Biochemist: A tryptophan sits on a helix at this site on the target, a HicB-like antitoxin domain-containing protein. The target sequence is: MEKFQVIKNGIVFELEPEEEGGFTITAPSLPGCISYGKTIDEALEMIKDAMRGWLEVAKEEGIDIPEEVEKAVFVTH

The binder is a nanobody that starts as: EVQVVESGGGLVQPGGSLRLSCAASGFTSSSGISAMGWYRQAPGNQHERVAIIYSGGGTLYPDSVKGRFTISRDNAKNTGYLQMNSLKSEDTAVYYCATKIVTEGLKIKTYWGQGTQVTVSS

Predicted structure:
Amino acid sequence: MEKFQVIKNGIVFELEPEEEGGFTITAPSLPGCISYGKTIDEALEMIKDAMRGWLEVAKEEGIDIPEEVEKAVFVTH
Amino acid sequence: EVQVVESGGGLVQPGGSLRLSCAASGFTSSSGISAMGWYRQAPGNQHERVAIIYSGGGTLYPDSVKGRFTISRDNAKNTGYLQMNSLKSEDTAVYYCATKIVTEGLKIKTYWGQGTQVTVSS
């Protein structure tokens, strides 16, 4: 299975096609953000929830949040 | 200090159902569970991933259990469930819960339970 990258809203996402179908998606700039979607578009949508959770943990621990991440999560369409 | 405990295993007849539970505890912050998965190992076989559920609600199943097993989670209780229907003798295995948790410093750690035995036999 060959991983590939997609850039959206200034954030690099890494997608891995699964043998069972669909894509596991991570955000390398946000360690711990992982999700899954049956399509690339679905995976990109689903990882937003994981990014929001990551942001909440970062804020509670006083950890610097990359500016592009804060903008991407805060500007939810 | 994080603990992962499975329960719900047992002996069941072919065609029967079981629901496994995976309770995660010991969190000191509001850190979330980013993924929770179920794996199984039968004697003489390799570990097989049978279900994963992610924070966003996405789920992944191998063909061997698709349509028969359903993973879900209750975020308020930090507990995951594996509903296993239409059980077959081939489903006999020790089932392990694995939980990926975002911890201090935004690191991910994976915690495994000790396993729960599922036996499908007449």

How do they meet?

Structural biologist: Every structure and every effect on binding we discuss is computed, not measured. Numbering runs sequentially along each chain, with no antibody scheme. The binder's CDR3 lies against that tryptophan, W54, and its hydrophobic neighbours. CDR2 meets the target strand I34 to Y36, and framework R49 forms salt bridges with target E18 and E20. Each candidate is compared with the reference, the best design so far.

Biochemist: In CDR2, L60 rests against target E18 and Y36. What does L60->S do?

Structural biologist: It ranks worse, and no reliable pose emerges. Serine is probably too short and polar to cover the tyrosine ring as leucine does.

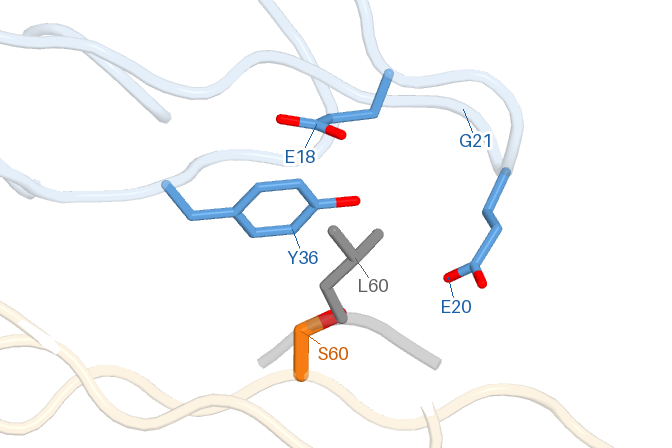
L60->S, with the old side chain gray, the new one orange, and target E18, E20, G21 and Y36 blue. Here and below, any dashes link polar atoms that lie close in one sampled model; some don't hold up in repeat predictions, and the text doesn't count them.

Biochemist: G56, also in CDR2, only grazes target S35, M46 and D49. How about G56->D?

Structural biologist: That is computed to be unfavorable, with an uncertain pose. There may be little room for a side chain, and target D49 could repel the added charge.

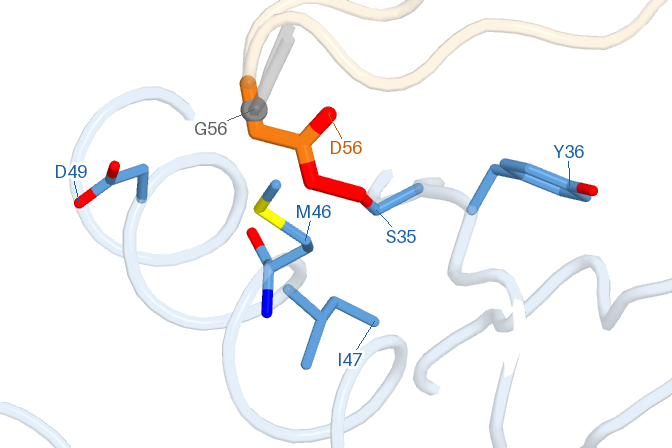
G56->D beside target S35, M46 and D49.

Biochemist: And an uncharged replacement for the same glycine, G56->M?

Structural biologist: It also comes out behind in the prediction, again without a dependable pose. Charge alone cannot explain both results, so I suspect this position needs glycine's small size or backbone freedom.

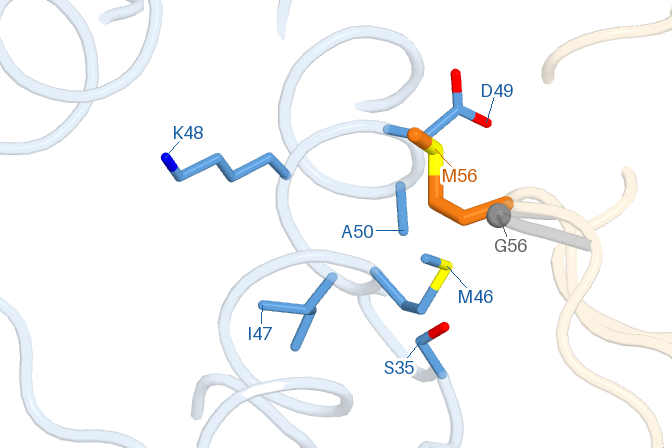
G56->M laid onto the reference pose, near target S35, M46 and D49.

Biochemist: Nearby G58 makes only glancing contact with target Y36. What about G58->N?

Structural biologist: This candidate is expected to be a stronger binder and becomes the reference. The asparagine hydrogen-bonds to target S35 and the backbone of Y36, and leans on M46. Its amide likely satisfies polar groups along the strand that glycine cannot reach.

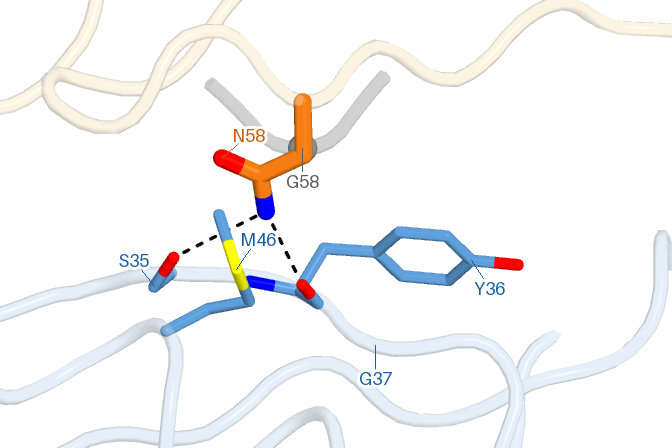
G58->N with target S35, Y36 and M46.

Biochemist: S55 in CDR2 hydrogen-bonds to target D49 and the backbone of A50. What happens with S55->G?

Structural biologist: The substitution is predicted to be damaging. Glycine hardly reaches D49, and losing the hydrogen bonds is the likely cost.

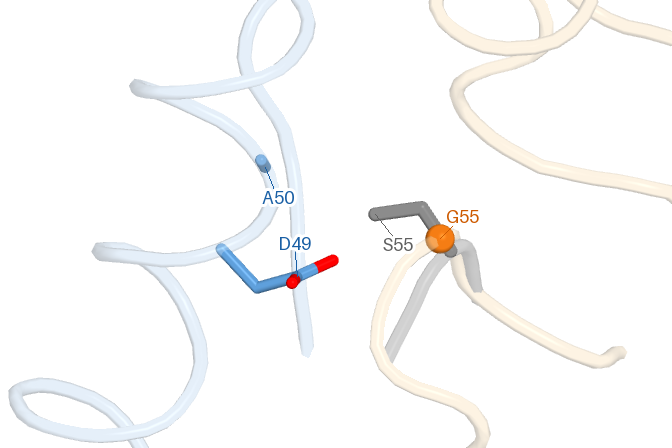
S55->G next to target D49 and A50.

Biochemist: Over in CDR1, S29 brushes target V57 and E60. How does S29->E fare?

Structural biologist: It ranks far worse, and the binder cannot be placed with confidence. Repulsion from target E60 on this acidic helix is plausible, though no contacts confirm it.

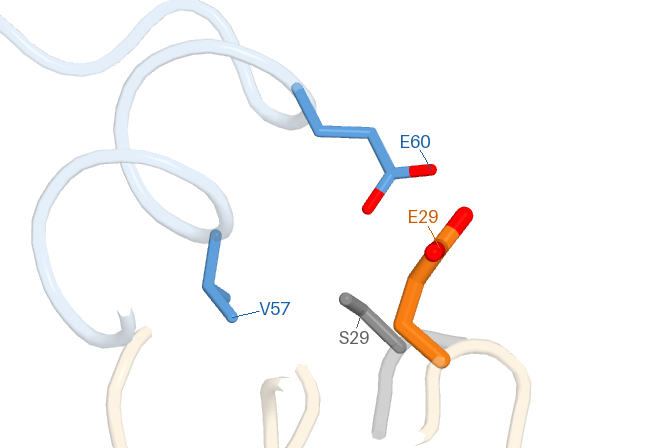
S29->E near target V57 and E60.

Biochemist: The binder's G32, in the same loop, scarcely meets target V57. What of G32->F?

Structural biologist: It comes out ahead in the prediction and joins N58 in the reference. The ring lies against target A50 and G53, whose small size probably leaves a shallow patch for it to cover. That seems to outweigh binder S31 losing its hydrogen bond and packing with target E56.

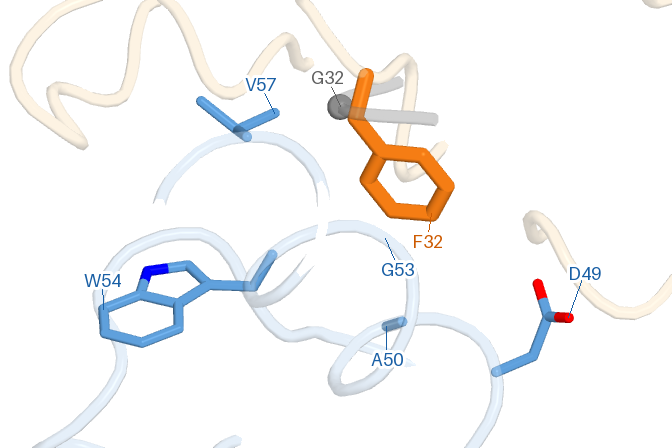
G32->F with target A50, G53, W54 and V57.

Biochemist: Binder N58 bonds to target S35 and the Y36 backbone, and touches M46. What does N58->Q give?

Structural biologist: It is expected to be a weaker binder. Glutamine keeps those interactions and adds packing against Y36, so the contacts don't explain the result. The longer chain may cost more to hold still.

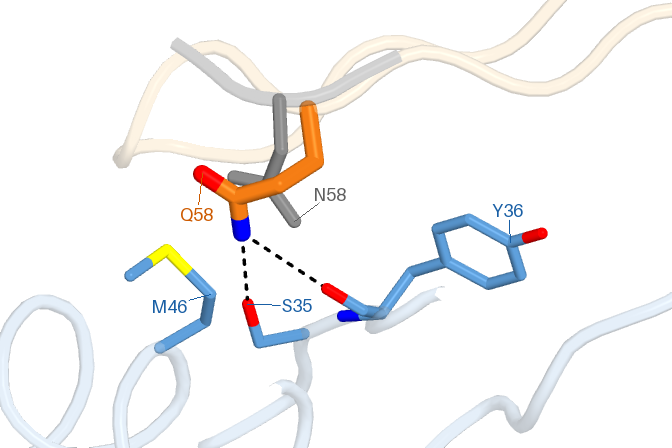
N58->Q beside target S35, Y36 and M46.

Biochemist: And replacing that same asparagine with an aromatic residue, N58->W?

Structural biologist: That is computed to be strongly unfavorable, with no trustworthy pose. Taken with glycine and glutamine, it suggests a space suited to a compact polar side chain. N58 stays.

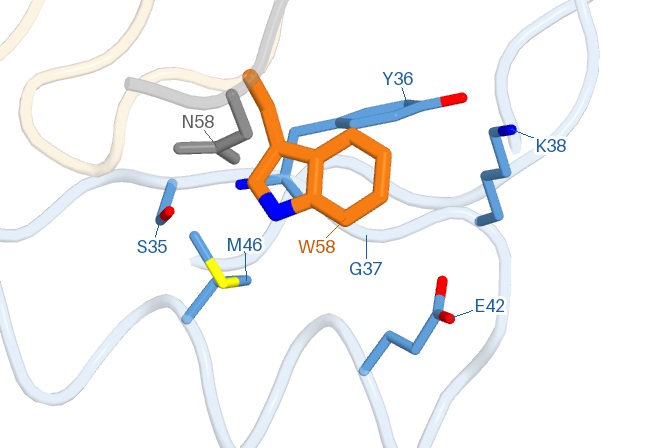
N58->W among target S35, Y36, K38, E42 and M46.

Biochemist: The binder's Y54, in CDR2, lies across target I34, S35 and Y36. What follows from Y54->N?

Structural biologist: It falls far behind in the prediction. Asparagine touches target I34 and bonds to its backbone, but leaves the rest of that stretch, and the pose shifts. Binder F32 slides from target A50 and G53 to W54, V57 and A58, while binder R49 loses its salt bridge to target E20. The broad tyrosine ring apparently seats the nanobody in a way the new hydrogen bond cannot.

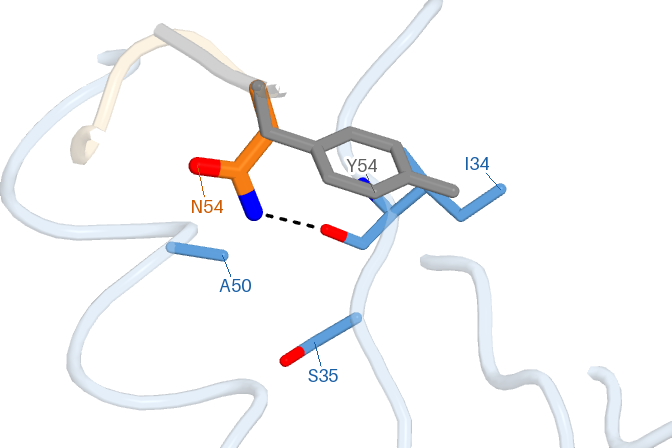
Y54->N, with the old binder laid onto the new pose, near target I34, S35 and A50.

Biochemist: Y61 in CDR2 has only marginal contact with target E20. What about Y61->G?

Structural biologist: It is predicted to be tolerated, without a gain, so the reference keeps tyrosine. Glycine is similarly peripheral to E20, which suggests this ring contributes little to the interface.

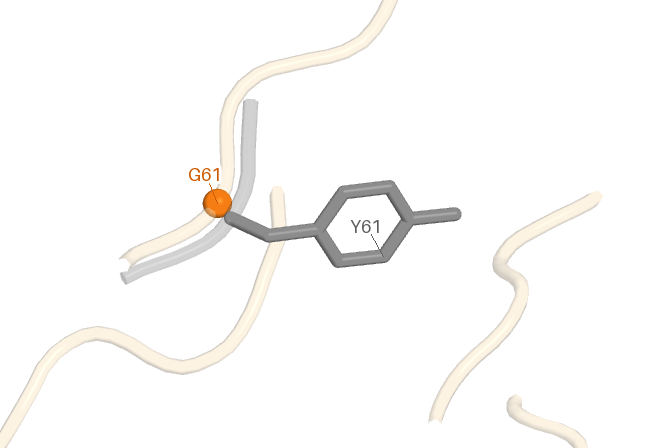
Y61->G, with no target residue close enough to be drawn.

Biochemist: In CDR3, L106 nestles among target W54, V57, A58 and I63. How does L106->M compare?

Structural biologist: It ranks about the same, and leucine stays. Methionine reaches the same residues, so this hydrophobic patch seems to accept either similarly sized nonpolar chain.

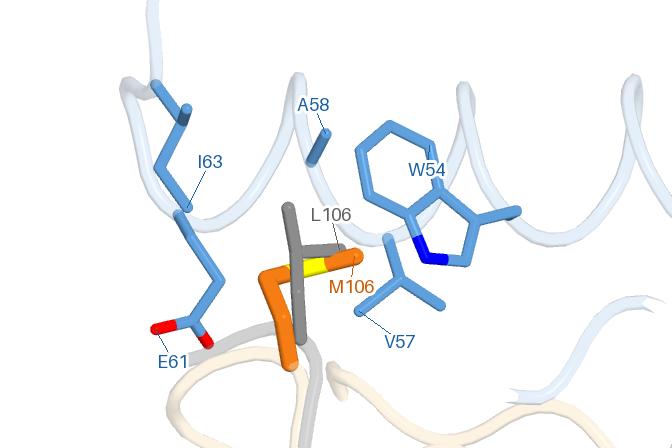
L106->M with target W54, V57, A58 and I63.

Biochemist: S34 in CDR1 hydrogen-bonds to the backbone of the target's G32. What does S34->M do?

Structural biologist: It is predicted to be advantageous and is carried forward. Methionine trades that bond for packing against target G32, C33, A50 and W54. Elsewhere, binder S30 gains a hydrogen bond to target E61 and binder P62 meets target E20, while binder F32 loses touch with target A50. Filling the space between the target's loop and helix probably drives the gain.

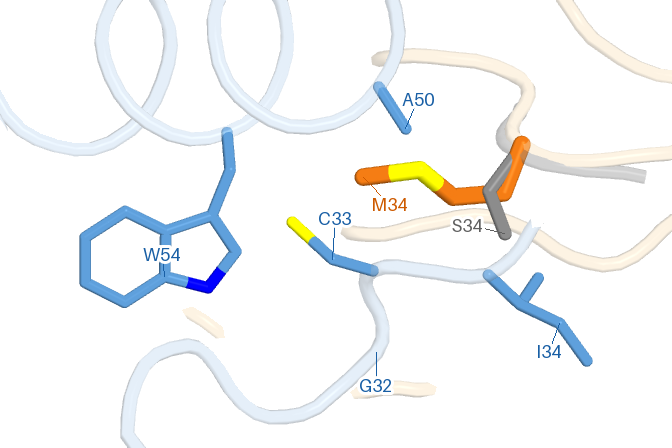
S34->M among target G32, C33, A50 and W54.

Biochemist: In this reference, binder S55 hydrogen-bonds to target D49. How does S55->G fare here?

Structural biologist: It ranks worse here too. Glycine again makes only faint contact with D49, which points to the serine hydroxyl mattering in both backgrounds.

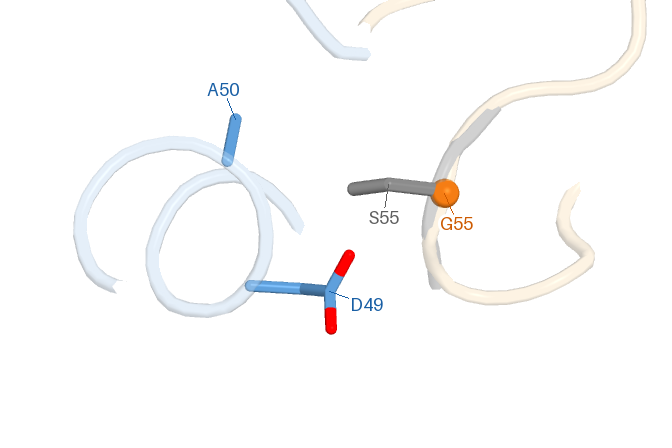
S55->G beside target D49 and A50.

Biochemist: Binder M34 sits against target G32, C33, A50 and W54. What about M34->Q?

Structural biologist: It comes out level in the prediction, so methionine remains. Glutamine keeps the packing with target G32 and A50, gives up C33 and W54, and bonds to the backbones of I34 and A50. Binder S55 also regains its bond to the target's A50 backbone. The polar gains may offset the lost packing, with either long side chain reaching farther than serine.

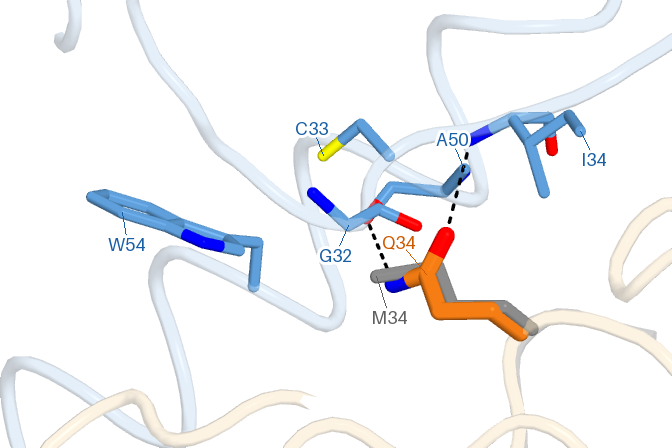
M34->Q with target G32, C33, I34, A50 and W54.

Biochemist: E104 in CDR3 just skims target E61. What does reversing its charge with E104->R do?

Structural biologist: It is computed to be neutral and is not kept. Arginine also stays at the fringe of E61, and binder S30 loses its hydrogen bond to that residue. Opposite charges probably offer little unless they pair closely.

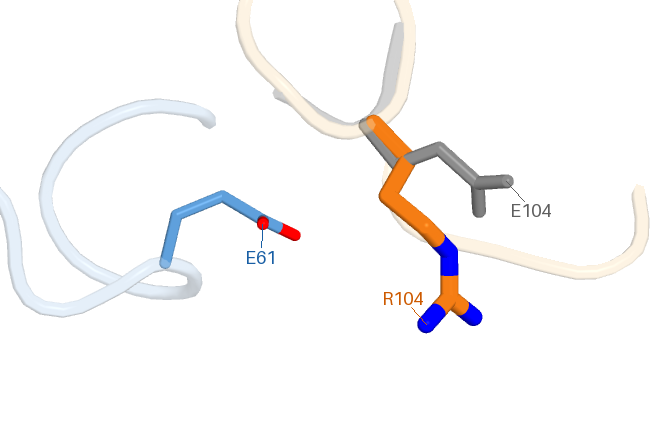
E104->R near target E61.

Biochemist: Which design is best overall?

Structural biologist: The one carrying G32->F/S34->M/G58->N. It ranks far better than the start, and its interface is predicted with confidence. Its sequence is: EVQVVESGGGLVQPGGSLRLSCAASGFTSSSFIMAMGWYRQAPGNQHERVAIIYSGGNTLYPDSVKGRFTISRDNAKNTGYLQMNSLKSEDTAVYYCATKIVTEGLKIKTYWGQGTQVTVSS

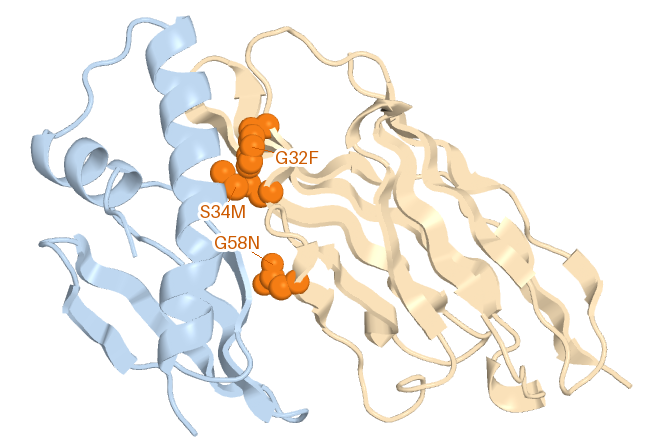
The whole final complex, with the target pale blue, the binder pale orange, and the side chains from G32->F/S34->M/G58->N as orange spheres.

Biochemist: So what does this target want from a binder?

Structural biologist: Along the target's strands, the predictions favor a CDR2 with aromatic Y54, hydrophobic L60 and the short amide of N58, while the hydroxyl of S55 reaches target D49 on the helix. In CDR1 they favor a ring at 32 over target G53, and a long side chain at 34, methionine or glutamine, between loop and helix. In CDR3, leucine or methionine at 106 suits the patch around target W54. Binder R49, V102 and I108 also make contact in the model, though no candidate tests them.

The predictions disfavor trimming binder positions 54, 55 or 60, enlarging N58, replacing G56 with aspartate or methionine, and putting glutamate at 29 beside the acidic helix. Small binder residues are worth enlarging where the new side chain finds a matching surface or hydrogen-bond partner.